# Side-chain chemistry at an antibody interface with a Holdemania chorismate mutase domain

A protein surface that mixes charged and nonpolar side chains poses a double problem: a binder must cover the nonpolar patches without leaving the neighboring charges stripped of water and unpaired. The site examined here, on a chorismate mutase domain-containing protein from Holdemania, is a mostly helical surface of this kind, and the binder is an antibody Fv. All structures and outcomes are computed, so every comparison of binding is a prediction rather than a measurement.

Target sequence: MQDSLQQAREMINEIDAQMAELFEKRMSAVRQVLAYKRKHQLPILDASREQIVIEKGCALIQDPELKPYYEELLIKQMELSRRYQQVLLETK

Starting antibody: VH: QVQLQQSGPELVKPGASVKISCKASGYDFEKYFISWVKQRPGEGPEWIGRIYIGSGIISSTGKFKDKATLTADKSSNTAYIHLSSLTSEDSAVYFCARTTSAPFDVYWGQGTTLTVSS VL: DIQMTQSPASLSASVGEAVTITCRLSENVGRVLAWYQQKQGKSPQLLVYRASTLAEGVPSRFSGSGSGTQFSLKINSLQPEDFGTYYCQHYVSAPYTFGGGTKLEIK

Predicted complex (target, then binder):
């Protein structure tokens, strides 16, 4: 009989695979955003957009106990997206 | 030892701008938020916003969007709040705080009194 | 914005008495709520976070309870140093609003 810990870990593994796929899609969209910004000579950082992303993302979380954790995840994702864009600019 | 040292009291005229500083020491400045709070005499604290020092990402109350600008200088371990187009409604004590939210923690600066007077 | 209502707005009590202060919110915040004590002329000081966890160094006569939309801070056996103003704050999502305060005066 499989114990509850093993069942939870199996669920996390399945979710992690989906999260990886979505991360790649998200970063593909980030590359498209960068291409647009380069073509139109726009800056990478858009502070008002970042605040909107945080507000919208946290609103999707139903459990209030998880919202502070998800906010920090969103902050890290935006940081990595900016870093990735900067690396792509340097390699042209 | 965690310390947040704010700049001294300010007396300014309506329509001017002011920049209040919050110098951090005793911890890794880039790993935490700096939050800003306004408190008028006899009133409760009012949350203005916060900046994550590591990335510069800001969250703020809509009321303060055109009033307050949050910045930081990593090389001097100092966060700033810039208040513009001052009116008497901006007269208050302004606090900075080092904060985290997951899990929650807070360390306060000593406060900076701003007086806007004609 | 989450509306936060503290009650009572003020109260007086004698040393040795117990008091209870409440905070009611317009939205469910789970247990994502903090309590502060503020002495006149000083910055706020954290007493409780996550509804019921005492901050480091806070005496055990303080206790927090509640979840969702209603929270309480209880002070057992009041001491002279407990007078001041008490605030609740949620930290669910920006803006992280505060309650209007409860002023505690010692008789």
């Amino acid at each position: 009989m499989q114990d509850s810990l093993q069942q939870a870990r199996e669920m996390i593994n399945e979710i992690d695979a989906q999260m990886a796929e979505l991360f790649e899609k998200r970063m593909s969209a980030v590359r498209q955003v960068l291409a647009y910004k380069r073509k139109h000579q726009l800056p990478i950082l858009d502070a008002s957009r970042e605040q909107i992303v945080i507000e919208k993302g946290c609103a999707l979380i139903q459990d209030p106990e998880l919202k502070p954790y998800y906010e920090e995840l969103l902050i890290k994702q935006m940081e990595l997206s900016r870093r990735y864009q900067q690396v792509l600019l340097e390699t042209k | 030892q965690v310390q947040l040292q704010q700049s001294g009291p300010e007396l300014v005229k309506p329509g001017a701008s002011v920049k209040i500083s919050c110098k951090a020491s005793g911890y890794d400045f880039e790993k935490y938020f700096i939050s800003w709070v306004k408190q008028r005499p006899g009133e409760g604290p009012e949350w203005i916003g916060r900046i994550y020092i590591g990335s510069g990402i800001i969250s703020s109350t809509g009321k303060f969007k055109d009033k307050a600008t949050l910045t930081a200088d990593k090389s001097s371990n100092t966060a700033y709040i810039h208040l513009s187009s001052l009116t008497s409604e901006d007269s208050a004590v302004y606090f900075c705080a080092r904060t985290t939210s997951a899990p929650f923690d807070v360390y306060w600066g000593q406060g900076t009194t701003l007086t806007v007077s004609s | 914005d989450i509306q936060m209502t503290q009650s009572p707005a003020s109260l007086s009590a004698s040393v040795g008495e117990a008091v209870t202060i409440t905070c009611r919110l317009s939205e469910n915040v789970g247990r994502v709520l903090a309590w502060y004590q503020q002495k006149q002329g000083k910055s706020p000081q954290l007493l409780v976070y996550r509804a019921s966890t005492l901050a480091e160094g806070v005496p055990s006569r303080f206790s927090g309870s509640g979840s969702g939309t209603q929270f309480s801070l209880k002070i057992n056996s009041l001491q002279p140093e407990d007078f001041g103003t008490y605030y609740c704050q949620h930290y669910v999502s920006a803006p992280y609003t505060f309650g209007g305060g409860t002023k505690l005066e010692i008789k």

Residues are numbered sequentially along each chain, not by an antibody scheme. Antibody residues are marked heavy-chain or light-chain, and all others belong to the target. Each design is built on, and compared with, the best one so far, called the reference.

In the starting model, heavy-chain Phe33, Tyr52 and Ile57 lie against Ile75, with the last also reaching Glu50, Ile54 and Met78. Heavy-chain Arg50 pairs with Glu71, and heavy-chain Ala102 rests on Pro68 and Tyr69. The light chain mainly covers Pro64, Glu65 and Lys67.

## The heavy-chain H2 and H3 loops

The first design carries heavy-chain S55A, in CDR-H2, and its predicted binding strength is higher than that of the starting antibody. The serine forms a backbone hydrogen bond with Arg82, whereas alanine only grazes Leu45, Ala47, Glu50 and Arg82. Heavy-chain Ile57 trades Ile75 for Gln51, heavy-chain Ser101 settles against Pro68, and light-chain Tyr96 loses its hydrogen bond to Glu71. The benefit may therefore come from a small repositioning of the whole antibody. This design becomes the reference.

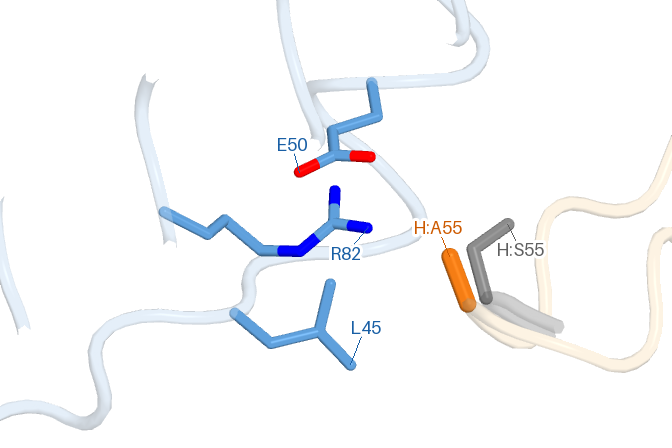
Heavy-chain S55A near Leu45, Glu50 and Arg82, with the old binder laid onto the new pose and, as in all close-ups, the old side chain gray, the new one orange and target residues blue. Dashes in these pictures mark polar contacts in a single prediction; the text goes by what most predictions agree on, which may be fewer bonds.

With heavy-chain T99I and T100K, both in CDR-H3, the modelled grip is tighter than before. Neither threonine has a consistent target contact, nor does the new isoleucine, but the lysine just reaches Glu72. A positive charge plausibly suits this acidic patch, although the isoleucine could also contribute by shaping the loop. Both replacements are carried forward.

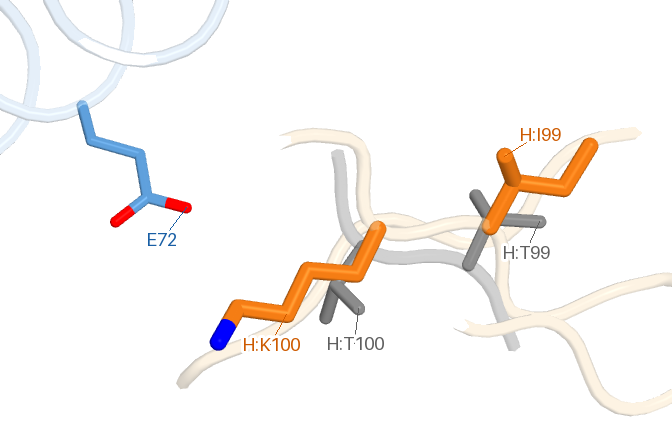
Heavy-chain T99I and T100K, shown with Glu72.

## The surfaces around Ile54 and Ile75

The next design combines heavy-chain I57L with light-chain V32A (CDR-L1) and V92G (CDR-L3), and the prediction is a large loss of affinity. Heavy-chain Ile57 lies against Glu50, Gln51 and Ile54, but leucine, the same size and differently branched, meets Ala47 instead. In the light chain, alanine gives up the valine's contact with Glu65, and glycine only skims the Pro64 and Lys67 surface. Lost close packing is a likely cause, though no single replacement can be blamed. The reference stands.

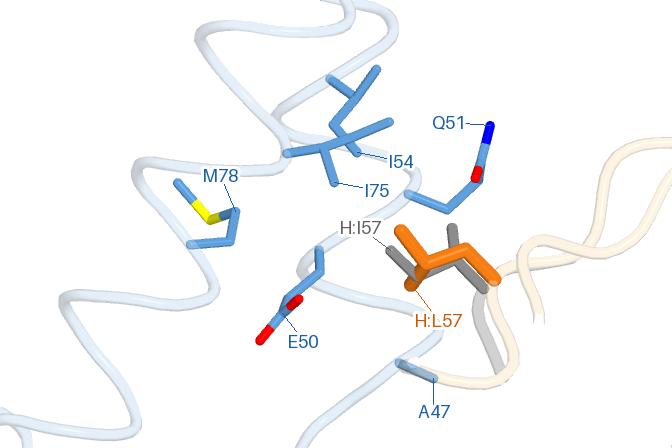
Heavy-chain I57L, shown with Ala47, Glu50, Gln51, Ile54, Ile75 and Met78.

Heavy-chain F33L (CDR-H1) and K100N, together with light-chain Y96D (CDR-L3), make the computed hold much looser. The leucine fails to keep the aromatic ring's contact with Ile75, and the asparagine does not reach Glu72. The aspartate loses a marginal contact with Glu71 and adds negative charge facing an acidic region, which may be unfavorable. Heavy-chain Ile57 also leaves Gln51 and Ile54. New hydrogen bonds, from heavy-chain Tyr52 to Glu71 and heavy-chain Ala55 to Arg82, evidently do not compensate, and the set is dropped.

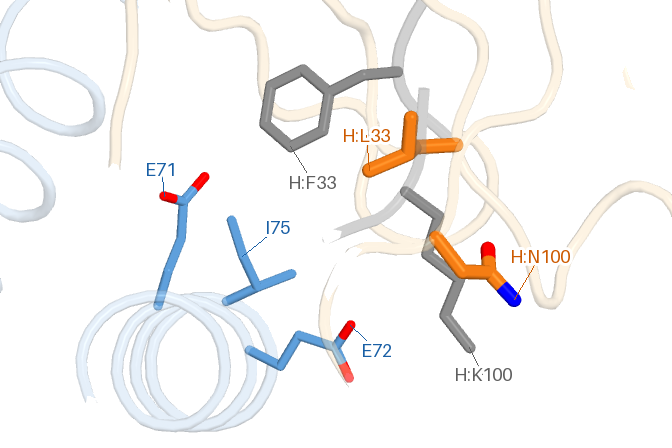
Heavy-chain F33L and K100N, shown with Glu71, Glu72 and Ile75.

## CDR-H3 at Pro68 and Tyr69

Heavy-chain S101F yields an antibody predicted to grip the target far less firmly than the reference. Serine sits snugly against Pro68, while phenylalanine makes only glancing contact. Aromatic rings often stack well on proline, but this position apparently lacks the room or orientation for that. Serine is retained.

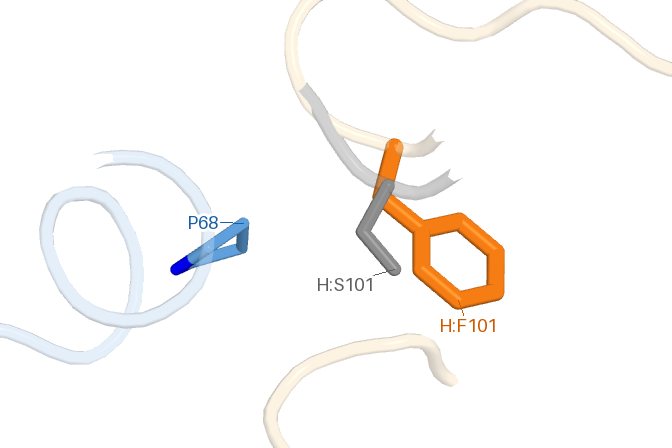
Heavy-chain S101F beside Pro68.

For the adjacent replacement, heavy-chain A102Y, the expectation is much looser binding. The alanine's methyl group touches both Pro68 and Tyr69, whereas tyrosine keeps only Tyr69. Alanine stays, and these two single replacements suggest that this part of the loop lies too close to the helix to accept large rings.

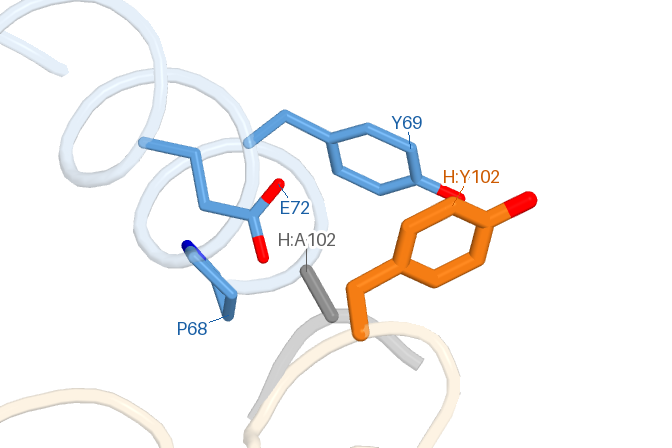
Heavy-chain A102Y, shown with Pro68, Tyr69 and Glu72.

## The borders near Arg82, Glu79 and Gln51

Predicted binding strength for the design with heavy-chain G54E (CDR-H2) and light-chain S93N and Y96L (CDR-L3) is higher than for the reference. Where glycine makes no contact, the glutamate forms a salt bridge with Arg82, and heavy-chain Lys100 now forms one with Glu72. Light-chain position 93 stays clear of the target, and the leucine gives up the tyrosine's faint contact with Glu71. Better charge pairing is a reasonable explanation, but the individual contributions are not separated. All three replacements enter the reference.

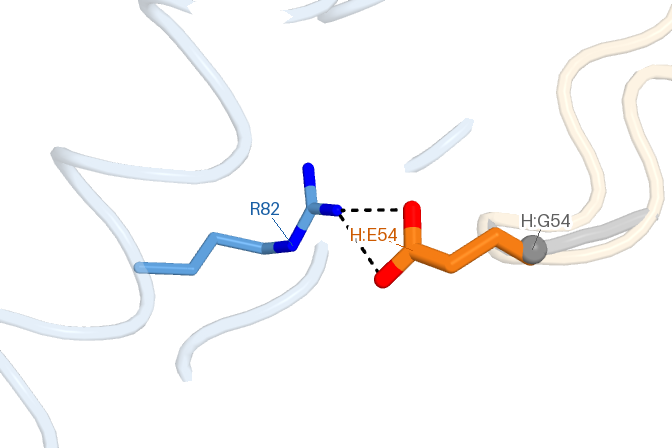
Heavy-chain G54E beside Arg82.

With heavy-chain K31H, in CDR-H1, the modelled grip is about the same as before. The lysine has no lasting contact, and histidine merely brushes Glu79. Heavy-chain Glu54 also comes against Glu79, bringing like charges together. These changes seem either minor or mutually offsetting, and lysine is kept.

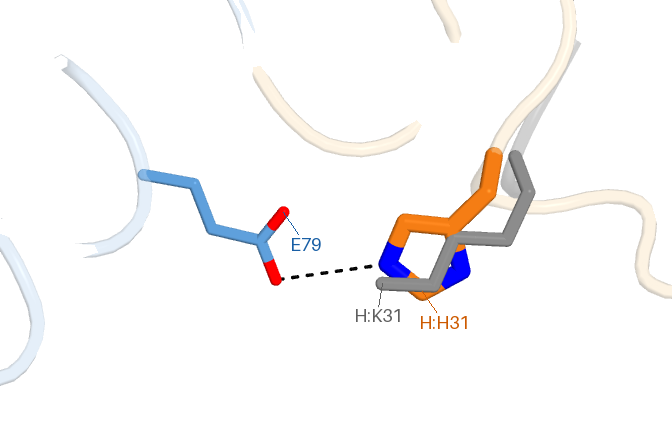
Heavy-chain K31H near Glu79.

For heavy-chain A55I, the predicted outcome is a loss of affinity. Isoleucine makes fuller contact with Leu45 and Arg82 than alanine does, but heavy-chain Glu54 loses its salt bridge to Arg82 and sits close to Glu79. The added bulk seems to disturb the neighboring arrangement more than its own packing repays. Alanine remains, the most favorable of the three side chains tried here.

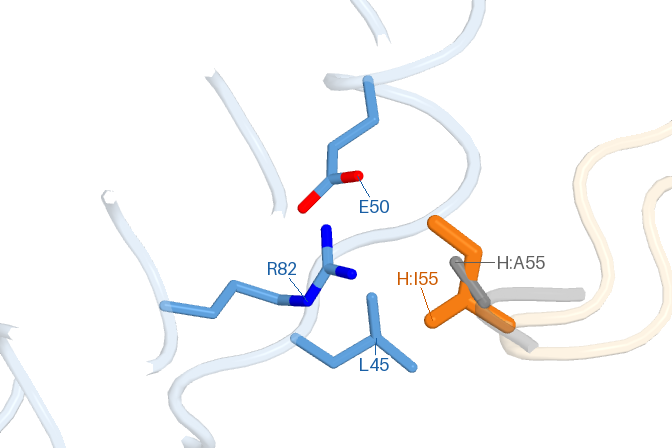
Heavy-chain A55I among Leu45, Glu50 and Arg82.

Heavy-chain I58F, further along CDR-H2, loosens the computed hold and is not adopted. Both side chains make only slight contact with Gln51, so the contacts do not explain the result.

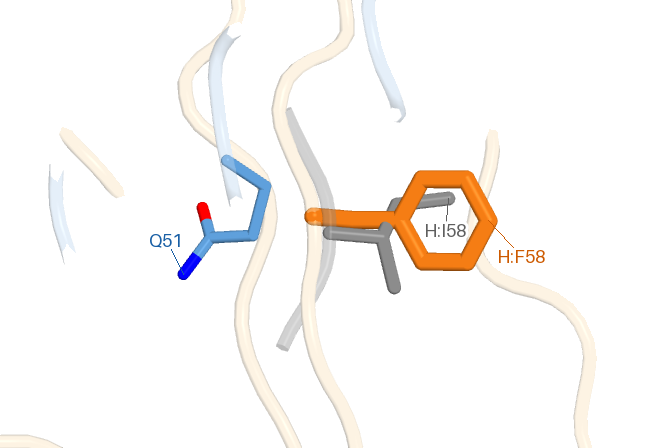
Heavy-chain I58F near Gln51.

## Around Glu65, Glu71 and Arg82

Combining heavy-chain K100G with light-chain V32L gives an antibody expected to grip less firmly than the reference. Glycine removes the salt bridge to Glu72 and may make CDR-H3 more flexible. The leucine keeps the valine's contact with Glu65 and adds Pro68. The lost charge pair is the more obvious suspect, but crowding by leucine cannot be excluded. Neither replacement is kept.

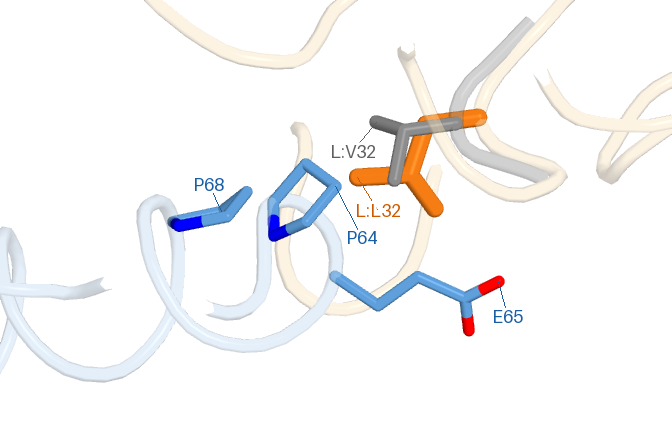
Light-chain V32L, shown with Pro64, Glu65 and Pro68.

The design with heavy-chain E54P and light-chain R31Y (CDR-L1) is predicted to bind far more loosely. Proline abolishes the salt bridge to Arg82 and restricts a backbone position that originally held glycine. Tyrosine preserves the arginine's packing and backbone hydrogen bond with Glu65, but removes a positive charge beside that acid. Loop strain or poorer charge matching could account for the loss, and the reference is unchanged.

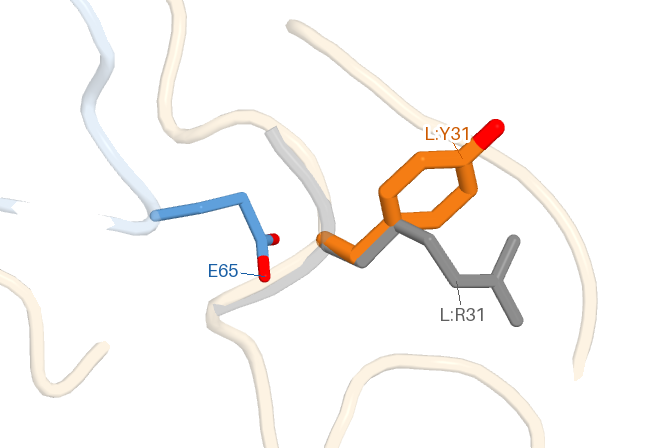
Light-chain R31Y beside Glu65.

With heavy-chain R50K (CDR-H2), E54F and P103S (CDR-H3), computed binding strength is lower than for the reference. Lysine maintains the salt bridge to Glu71, though its amine offers fewer hydrogen-bonding options than arginine's guanidinium group. Phenylalanine only grazes Arg82 in place of the glutamate's ion pair, and serine, like proline, scarcely meets Tyr69. Heavy-chain Phe33 gains contact with Glu71 and heavy-chain Ala102 with Glu72, apparently without offsetting the other changes. The set is not retained.

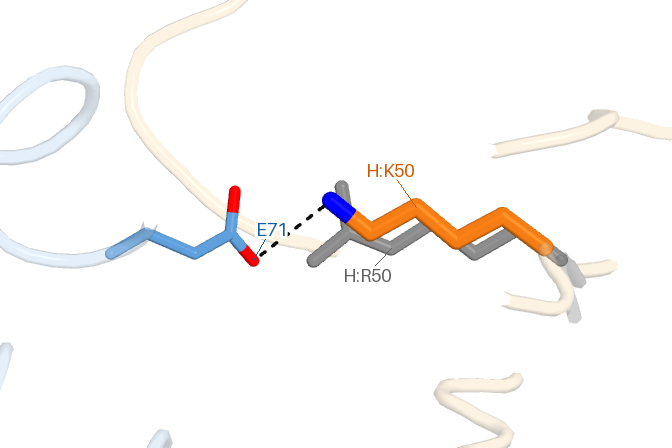
Heavy-chain R50K beside Glu71.

Under heavy-chain E54G and P103R, the modelled grip is neither clearly tighter nor looser. Returning to glycine removes the Arg82 salt bridge, the arginine stays at the fringe of Tyr69, and heavy-chain Ala102 gains contact with Glu72. Either that bridge is worth little, or the added positive charge near an acidic surface makes up for it. Its absence alone therefore need not explain the results with proline or phenylalanine. The reference stays in place.

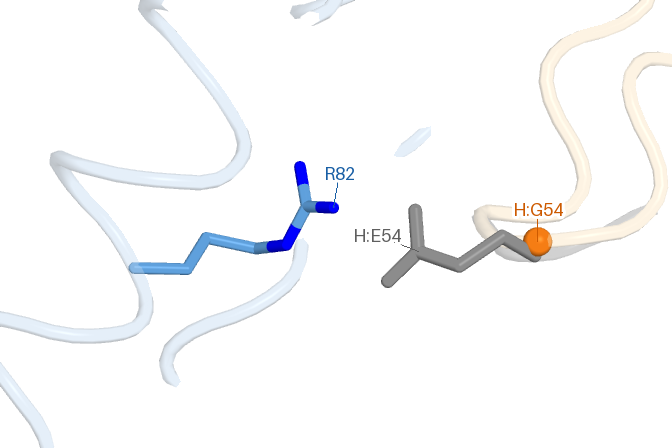
Heavy-chain E54G near Arg82.

## CDR-H2 and the light-chain loops

Heavy-chain I57L, this time with light-chain G30L (CDR-L1) and R50S (CDR-L2), brings a large predicted loss of affinity. The heavy-chain leucine again exchanges Glu50, Gln51 and Ile54 for Ala47. Light-chain Leu30 covers Pro64 and Glu65 more fully than glycine, but Glu65 loses both its salt bridge with light-chain Arg50 and its backbone hydrogen bond with light-chain Arg31. Nonpolar cover is probably a poor substitute for the polar partners of this acid. The design is set aside, and the cost of I57L alone remains unknown.

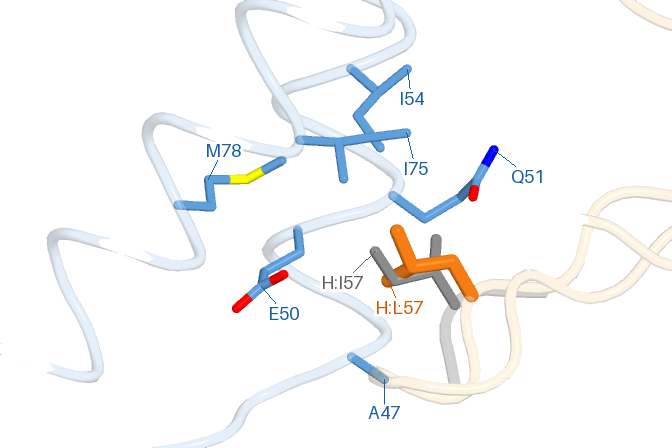
Heavy-chain I57L with Ala47, Glu50, Gln51, Ile54, Ile75 and Met78.

Heavy-chain I58Q with light-chain V92E makes the expected hold much looser. The glutamine, like isoleucine, hardly contacts Gln51. The glutamate stays against Lys67 and forms a salt bridge with it, but loses the valine's contact with Pro64. An exposed ion pair may be worth less than that nonpolar fit, although heavy-chain position 58 is also sensitive to replacement and could share responsibility. Neither is carried forward.

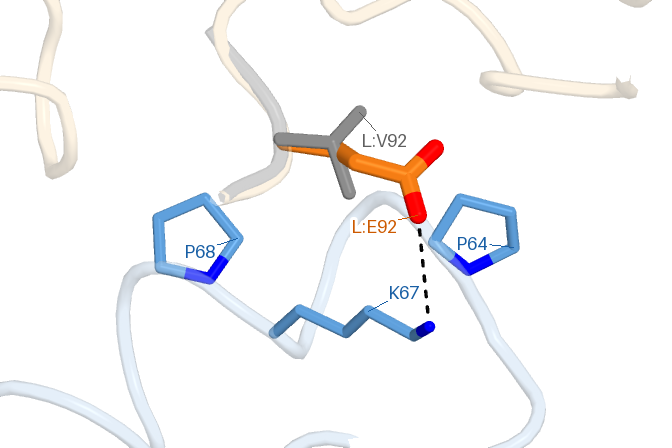
Light-chain V92E, shown with Pro64, Lys67 and Pro68.

## The complete interface

The best design carries heavy-chain G54E, S55A, T99I and T100K and light-chain S93N and Y96L. It is predicted to bind far better than the starting antibody, and its interface is modelled with confidence.

Final antibody: VH: QVQLQQSGPELVKPGASVKISCKASGYDFEKYFISWVKQRPGEGPEWIGRIYIEAGIISSTGKFKDKATLTADKSSNTAYIHLSSLTSEDSAVYFCARIKSAPFDVYWGQGTTLTVSS VL: DIQMTQSPASLSASVGEAVTITCRLSENVGRVLAWYQQKQGKSPQLLVYRASTLAEGVPSRFSGSGSGTQFSLKINSLQPEDFGTYYCQHYVNAPLTFGGGTKLEIK

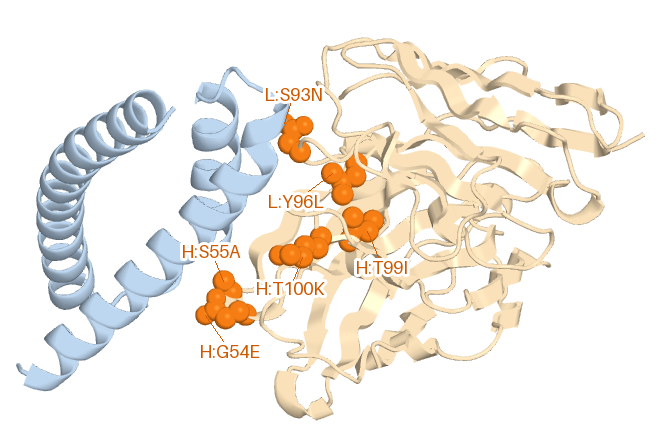
The whole final complex, with the target pale blue, the antibody pale orange and side chains that differ from the start as orange spheres.

The predictions favor a binder that answers this site's acids with positive charge: heavy-chain Arg50 at Glu71, heavy-chain Lys100 at Glu72, and light-chain Arg31 and Arg50 at Glu65. Heavy-chain Glu54 complements Arg82, though that pair appears replaceable. The favored packing uses an aromatic heavy-chain Phe33 and Tyr52 at Ile75, a beta-branched heavy-chain Ile57 at Glu50, Gln51 and Ile54, and light-chain Val32 and Val92 along Pro64, Glu65 and Lys67. Most of these preferences rest on combined replacements or modelled contacts alone.

The clearest evidence, from single replacements, favors alanine at heavy-chain position 55, small side chains at heavy-chain positions 101 and 102 against Pro68 and Tyr69, and isoleucine over phenylalanine at heavy-chain position 58. The predictions argue against adding bulk at these positions, removing the partners of the target's acids, or giving up established packing for a new contact.